Engineer: The target is bacterial large ribosomal subunit protein uL22: MEAKAIAKYIRLSPQKARLVAANILGRPVEEAMNILKFTPKKSAKIIGKVLHSAVANAEQISGVDIDNLTVKQVIINPGPTHKRIMTRSMGRAFRIVKRTSHITVVVAEN

The starting minibinder is: GDLDFELTVIITDGDKEVEIEYIFYEDDDPNKIRVIIFIEFIDDDGNRVLITIPQLLVRNGDDPDDDDYSIESSEESIEIIN

Analyst: All structures and binding outcomes here are computed predictions, not measurements.

Engineer: The first variant changes binder Asp4 to Leu in the first strand and Ile33 to Arg in the third. The starting design has no reliable pose, so neither has contacts to describe. What happens?

Analyst: Predicted binding improves greatly, and this becomes the working design. Leu4 only grazes target Tyr9, and Arg33 makes no lasting contact, so their contacts do not explain the gain.

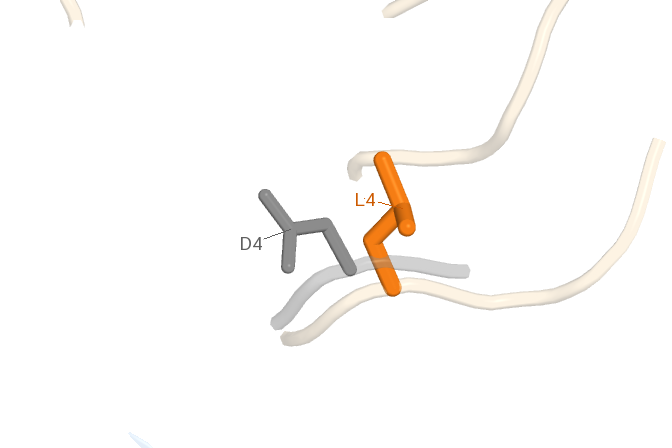
Binder Asp4 to Leu, with the old side chain gray and the new one orange; target residues, blue in close-ups, are too distant to appear here. In every panel, a dashed line is a polar contact in that particular model; only those that persist from model to model count as bonds in the text.

Engineer: What about Ile10 to Met with Ile20 to Leu? Ile10 shares a backbone hydrogen bond with target Lys4, while Ile20, in the second strand, rests against target Asn57 and Ile61.

Analyst: Predicted binding is sharply reduced, leaving no dependable pose. Both substitutions stay hydrophobic, so side-chain shape or isoleucine's preference for strands may matter at either position.

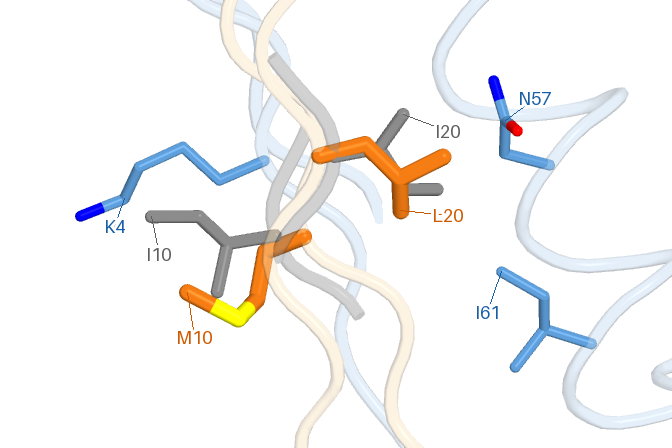
Binder Ile10 to Met and Ile20 to Leu, with target Lys4, Asn57 and Ile61.

Engineer: And Thr8 to Ile with Thr12 to Lys? These first-strand threonines pair with the backbone of target Ile6 and Glu2, respectively.

Analyst: Predicted binding is essentially unchanged, so the working design stays. Both backbone bonds survive, and binder Ile8 and Glu6 now lean on target Lys8. Pairing through the main chain probably leaves some freedom in these side chains.

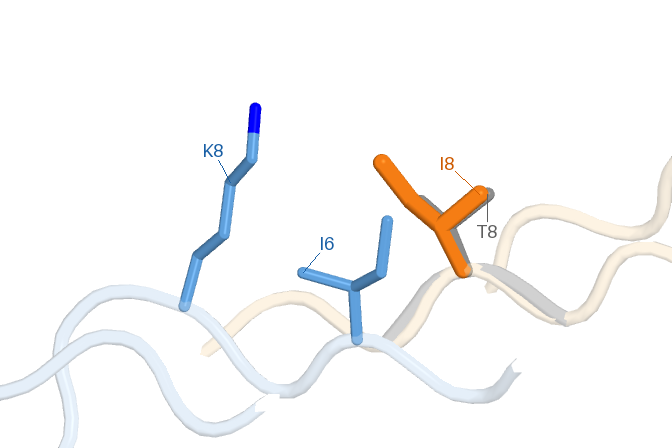
Binder Thr8 to Ile, with target Ile6 and Lys8.

Engineer: How does Val9 to Gln with Asp65 to Tyr fare? Val9 sits against target Ala5 and Asn57, and Asp65, in a loop, brushes target Lys45.

Analyst: There is a large reduction in predicted binding, and no trustworthy pose. A longer, polar glutamine may fit poorly between the target's strand and helix, though losing the negative charge near Lys45 could also contribute.

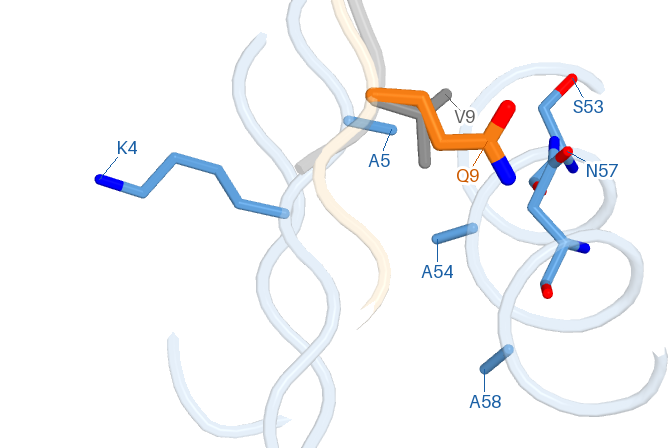
Binder Val9 to Gln, with target residues including Ala5, Ser53 and Asn57.

Engineer: What comes of Thr12 to Glu with Ile20 to Val? Thr12 bonds to the backbone of target Glu2, and Ile20 contacts target Asn57 and Ile61.

Analyst: Predicted binding is greatly reduced, and the binder cannot be placed with confidence. The glutamate might repel target Glu2, or the shorter valine might cover the helix less well; this pair cannot separate the two.

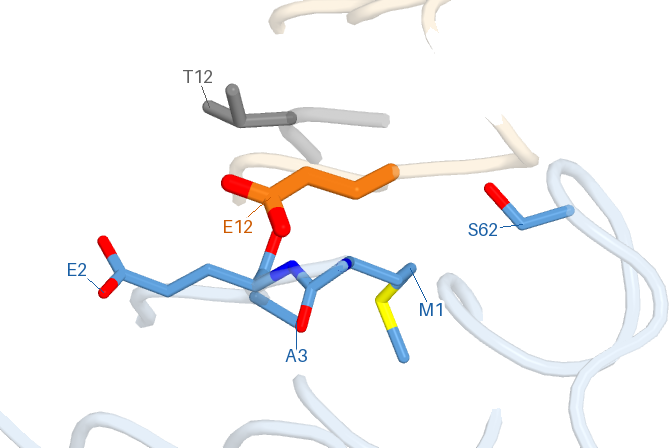
Binder Thr12 to Glu, with target Met1, Glu2, Ala3 and Ser62.

Engineer: Take Leu3 to Phe with Leu7 to Lys. Leu3, in a loop, lies against target Tyr9, and Leu7, in the first strand, against target Ala7.

Analyst: That strongly reduces predicted binding. No reliable pose emerges. Lysine puts a charge on a nonpolar contact near target Lys49, a plausible cost, but the bulkier Phe3 may share the blame.

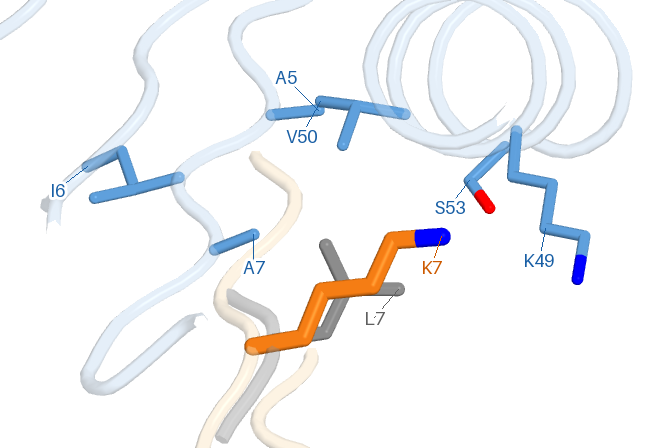
Binder Leu7 to Lys, with target residues including Ala7, Lys49 and Val50.

Engineer: What about Leu7 to Asn with Ile10 to Asn? The leucine touches target Ala7, and the isoleucine pairs with the backbone of target Lys4.

Analyst: Predicted binding is again much reduced, with the pose unresolved. Asparagine offers little hydrophobic surface and is a poor strand former, so these substitutions may undermine both packing and backbone pairing.

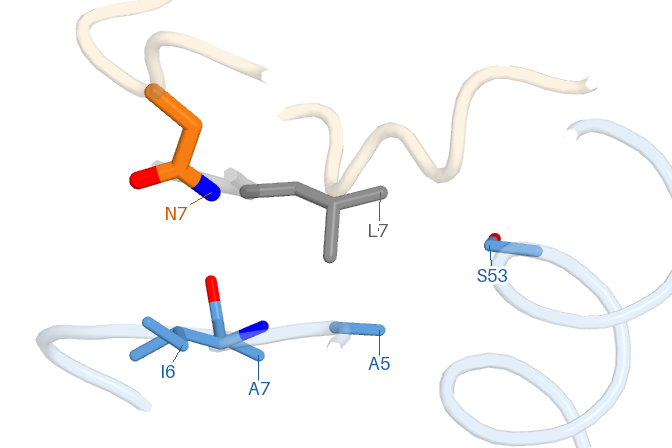
Binder Leu7 to Asn, with target Ala5, Ile6, Ala7 and Ser53.

Engineer: And Ile11 to Val with Glu26 to Lys? First-strand Ile11 nestles among target Ala3, Asn57, Ala58 and Ile61, while Glu26, in a loop, has no consistent partner.

Analyst: The pair reduces predicted binding severely and gives no credible pose. Valine trims one carbon from a packed side chain and lysine reverses a charge away from the interface, but the contacts do not reveal which matters.

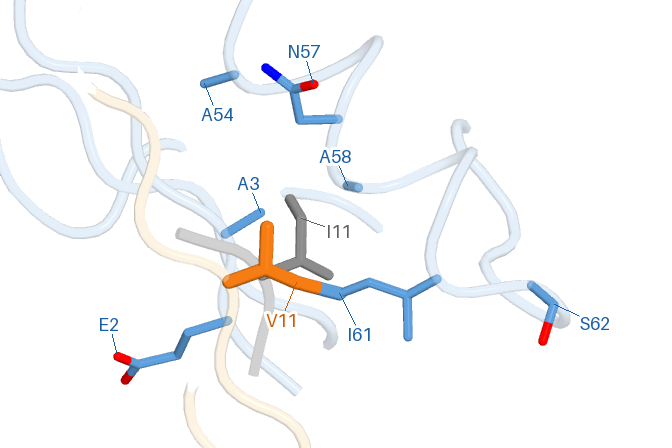
Binder Ile11 to Val, with target residues including Ala3, Asn57, Ala58 and Ile61.

Engineer: How about Ile10 to Glu with Asp13 to Thr? Ile10 has its backbone bond to target Lys4, and Asp13, further along the strand, touches target Met1.

Analyst: Predicted binding is reduced. Glu10 keeps the backbone bond and adds a salt bridge to Lys4, while Thr13 meets target Ser62 instead of Met1. The new charge pair may not make up for a weaker strand former or the altered contact at position 13.

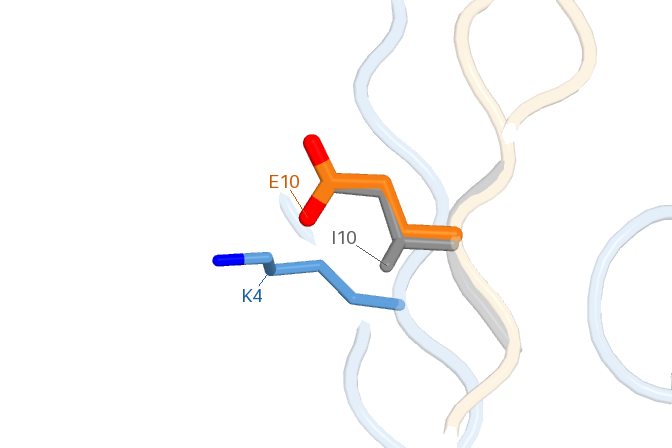
Binder Ile10 to Glu, with target Lys4.

Engineer: Consider Glu6 to Tyr with Tyr22 to His. Glu6 pairs with the backbone of target Lys8 and contacts target Tyr9; second-strand Tyr22 hydrogen-bonds to target Asn57.

Analyst: Predicted binding stays about level, and neither substitution is kept. Tyr6 retains the backbone bond and lies against both Lys8 and Tyr9, while His22 has no lasting target contact. A gain and a loss may cancel, or both may matter little.

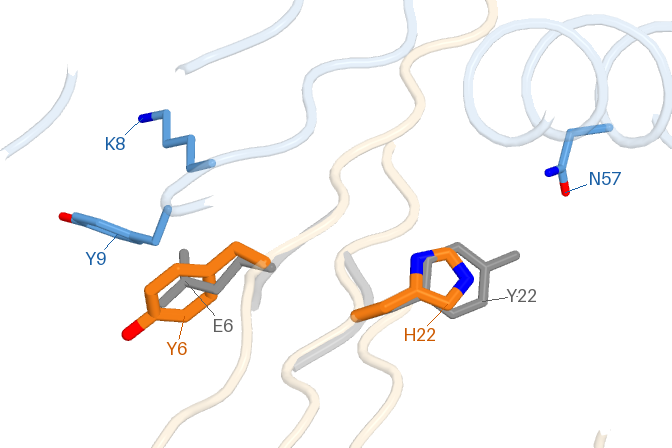
Binder Glu6 to Tyr and Tyr22 to His, with target Lys8, Tyr9 and Asn57.

Engineer: What if Ile11 to Val comes with Tyr22 to Arg? Ile11 contacts target Ala3, Asn57, Ala58 and Ile61, and Tyr22 has that bond to Asn57.

Analyst: Predicted binding improves, and both substitutions enter the working design. Val11 keeps the helix contacts but loses Ala3, and Arg22 only skims Asn57. Binder Val9 now reaches target Ser53 and binder Asp13 reaches target Ser62, while binder Ile20 leaves Ile61, suggesting that the sheet settles differently. Valine is evidently tolerated here, so its earlier setback may reflect Lys26 or the different neighbor at position 22.

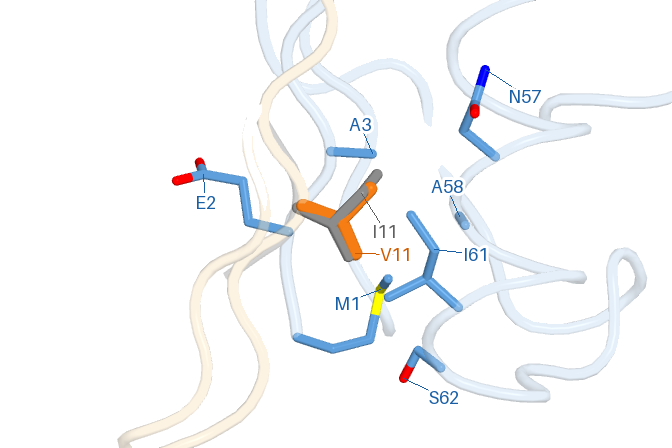
Binder Ile11 to Val, with target residues including Asn57, Ala58, Ile61 and Ser62.

Engineer: Next is Ile10 to Glu with Val11 to Arg. Ile10 pairs with target Lys4, and Val11 sits against target Asn57, Ala58 and Ile61.

Analyst: Predicted binding is heavily reduced, with no dependable pose. A long, charged arginine probably cannot fit where valine meets the helix, although Glu10 may add to the loss.

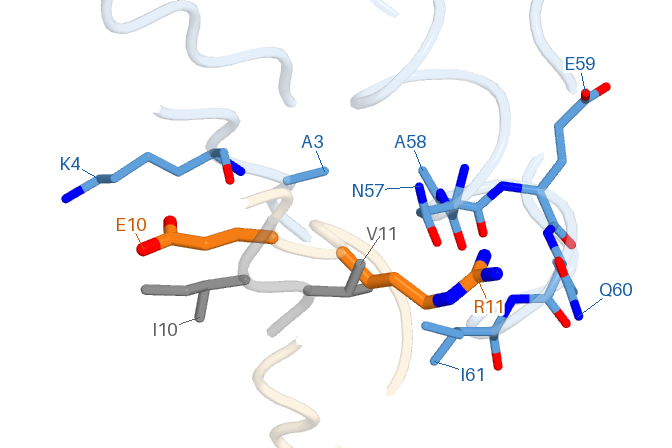
Binder Val11 to Arg and Ile10 to Glu, with target residues including Lys4, Asn57, Ala58 and Ile61.

Engineer: What does Leu4 to Asp with Thr8 to Ile do? Leu4 grazes target Tyr9, and Thr8 bonds to the backbone of target Ile6.

Analyst: It reduces predicted binding. Both contacts persist, and binder Ile8 and Glu6 gain packing against target Lys8, while binder Val9 loses target Ser53. Since Ile8 is tolerated in an earlier variant, Asp4 is the likelier cause, though its faint contact does not show why.

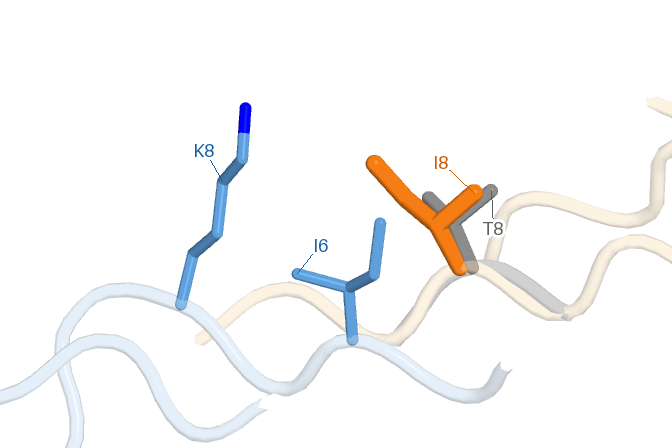
Binder Thr8 to Ile, beside target Ile6 and Lys8.

Engineer: And Thr8 to Ile with Asp13 to Tyr? Thr8 pairs with target Ile6; Asp13 touches target Met1 and Ser62 and hydrogen-bonds to the serine.

Analyst: Predicted binding is roughly unchanged, and the working design stands. Ile8 keeps its pairing and adds target Lys8. Tyr13 covers target Met1, Ile61 and Ser62 without the hydrogen bond. Binder Ile20 regains Ile61, while binder Val9 loses target Ser53. The extra packing may simply offset the losses.

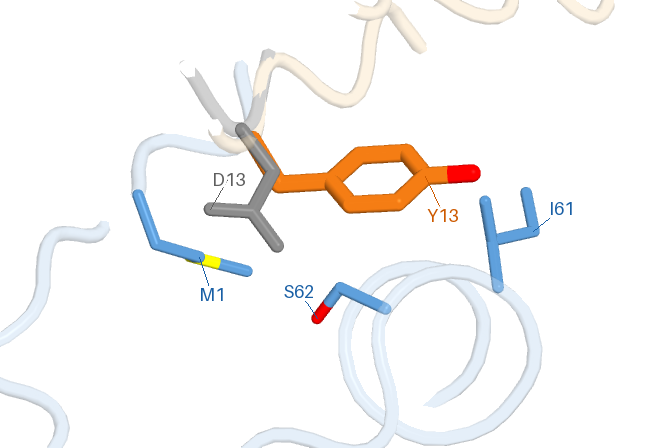
Binder Asp13 to Tyr, with target Met1, Ile61 and Ser62.

Engineer: How does Phe5 to Gln with Asp65 to Tyr turn out? First-strand Phe5 rests on target Ile10, and Asp65 now has a backbone-mediated hydrogen bond to target Lys45.

Analyst: Predicted binding is far lower, and the pose becomes uncertain. Glutamine would be a poor replacement for a ring against isoleucine. However, both variants carrying Tyr65 lose their pose, so the loop substitution is also suspect.

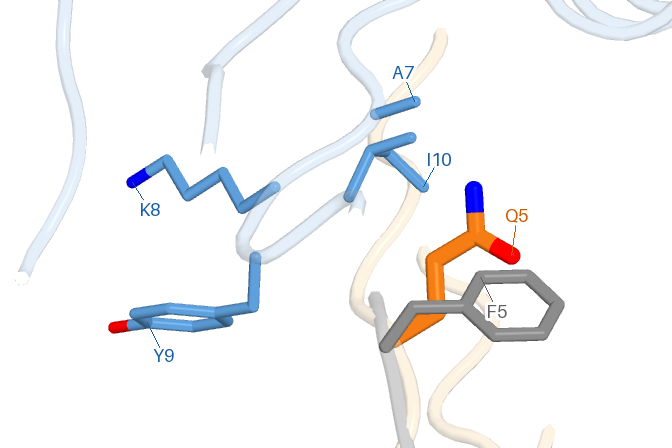
Binder Phe5 to Gln, with target Ala7, Lys8, Tyr9 and Ile10.

Engineer: What about Val18 to Phe with Asp67 to Tyr? Second-strand Val18 touches target Ile61, and loop residue Asp67 lies against target Lys49, forming a salt bridge.

Analyst: This variant has reduced predicted binding. Phe18 still contacts Ile61 and Tyr67 still contacts Lys49, but the salt bridge is gone. That loss is a likely reason, although the larger ring at position 18 cannot be excluded.

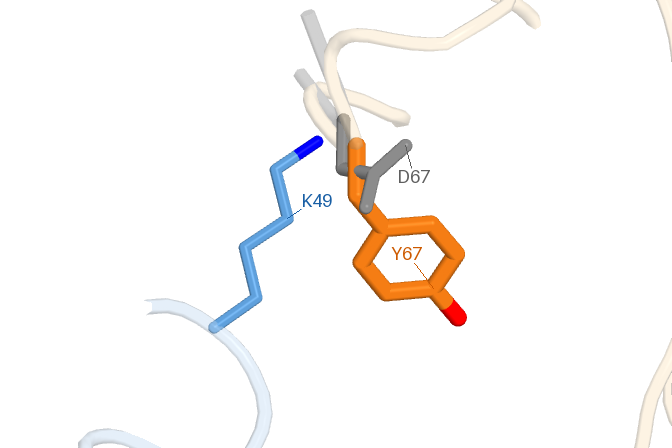
Binder Asp67 to Tyr, with target Lys49.

Engineer: And Glu40 to Arg with Asp66 to Glu? Third-strand Glu40 has no persistent target contact, and Asp66, in the loop, brushes target Lys45.

Analyst: Predicted binding is improved, and the working design takes both. Arg40 still has no regular partner and Glu66 only brushes Lys45, while binder Ile20 regains target Ile61. The effect may be indirect, as the substituted residues' own contacts do not account for it.

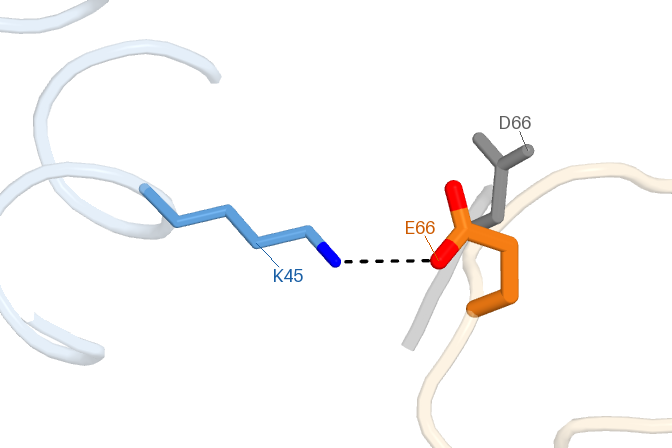
Binder Asp66 to Glu, with target Lys45.

Engineer: Take Val9 to Thr with Ile20 to Gln. Val9 contacts target Ala5, Ser53 and Asn57, and Ile20 contacts target Ile61.

Analyst: Together they reduce predicted binding. Thr9 retains only Asn57, and Gln20 leaves Ile61 and scarcely reaches Asn57. Threonine is about valine's size, so the pattern suggests that this face needs nonpolar character as well as fit.

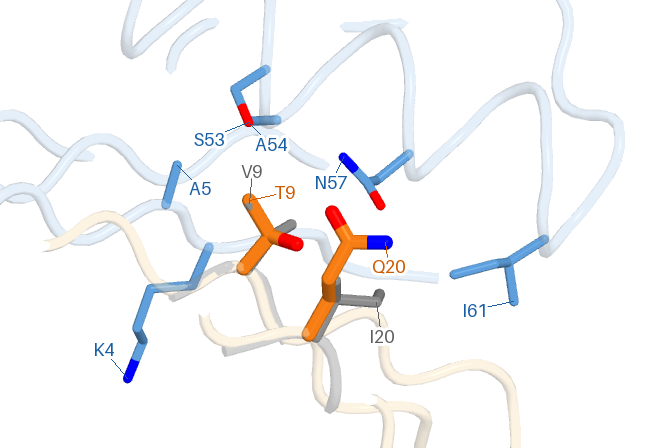
Binder Val9 to Thr and Ile20 to Gln, with target residues including Ala5, Ser53, Asn57 and Ile61.

Engineer: What happens with Leu7 to Glu and Asp13 to Tyr? Leu7 lies on target Ala7, while Asp13 touches target Met1 and hydrogen-bonds to target Ser62.

Analyst: Predicted binding is greatly reduced. The binder shifts: Glu7 forms a salt bridge with target Arg11, Tyr13 has no stable contact, and binder Val9 loses target Ser53. Tyr13 is tolerated earlier, so the charge at position 7 is the likelier cause, consistent with the lysine and asparagine variants there.

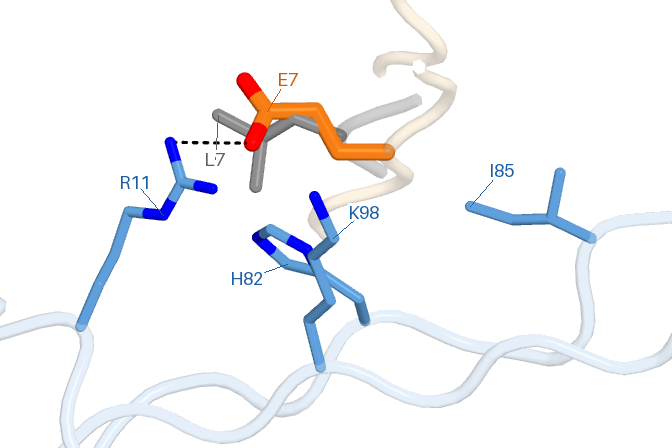
Binder Leu7 to Glu, with target Arg11, His82, Ile85 and Lys98.

Engineer: Which design is best overall?

Analyst: It carries Asp4 to Leu, Ile11 to Val, Tyr22 to Arg, Ile33 to Arg, Glu40 to Arg and Asp66 to Glu. Its predicted binding is greatly improved over the start, and its interface is confidently modelled. The sequence is: GDLLFELTVIVTDGDKEVEIERIFYEDDDPNKRRVIIFIRFIDDDGNRVLITIPQLLVRNGDDPDEDDYSIESSEESIEIIN

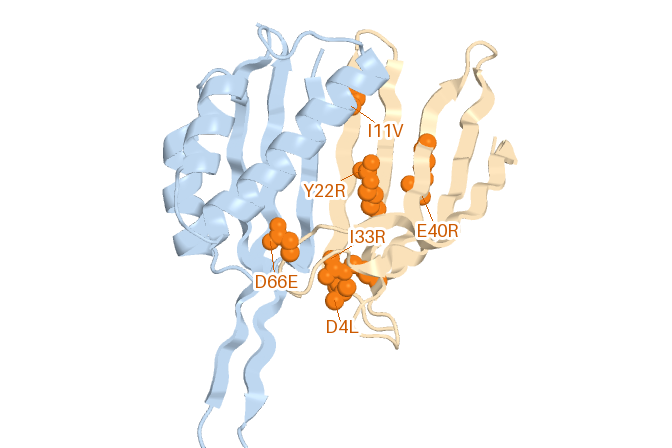
The final complex, with the target pale blue, the binder pale orange and side chains that differ from the start as orange spheres.

Engineer: So what does this target want from a binder?

Analyst: The predictions favor a strand that pairs with the target's own, with binder positions 6, 8, 10 and 12 bonding to the backbone of target Lys8, Ile6, Lys4 and Glu2. Tyr6, Ile8 and Lys12 are tolerated in the binder, whereas every variant replacing its Ile10 fares worse.

They also favor a hydrophobic face. Binder Leu3, Phe5 and Leu7 meet target Tyr9, Ile10 and Ala7, respectively. The binder's compact Val9 and Val11 fit against the target helix around Asn57, and its Val18 and Ile20 cover target Ile61. At the edges, binder Asp13 hydrogen-bonds to target Ser62, though tyrosine can stand in, and binder Asp67 supplies a negative charge for target Lys49. Leucine also appears preferable to aspartate at binder position 4.

Because the substitutions come in pairs, individual preferences remain inferences. Still, the predictions argue against polar or charged side chains at binder positions 5, 7, 9, 11 and 20, against reshaping Ile20 even conservatively, and against tyrosine in place of Asp65 or Asp67. They favor preserving the paired strand and its nonpolar face over adding a salt bridge at their expense.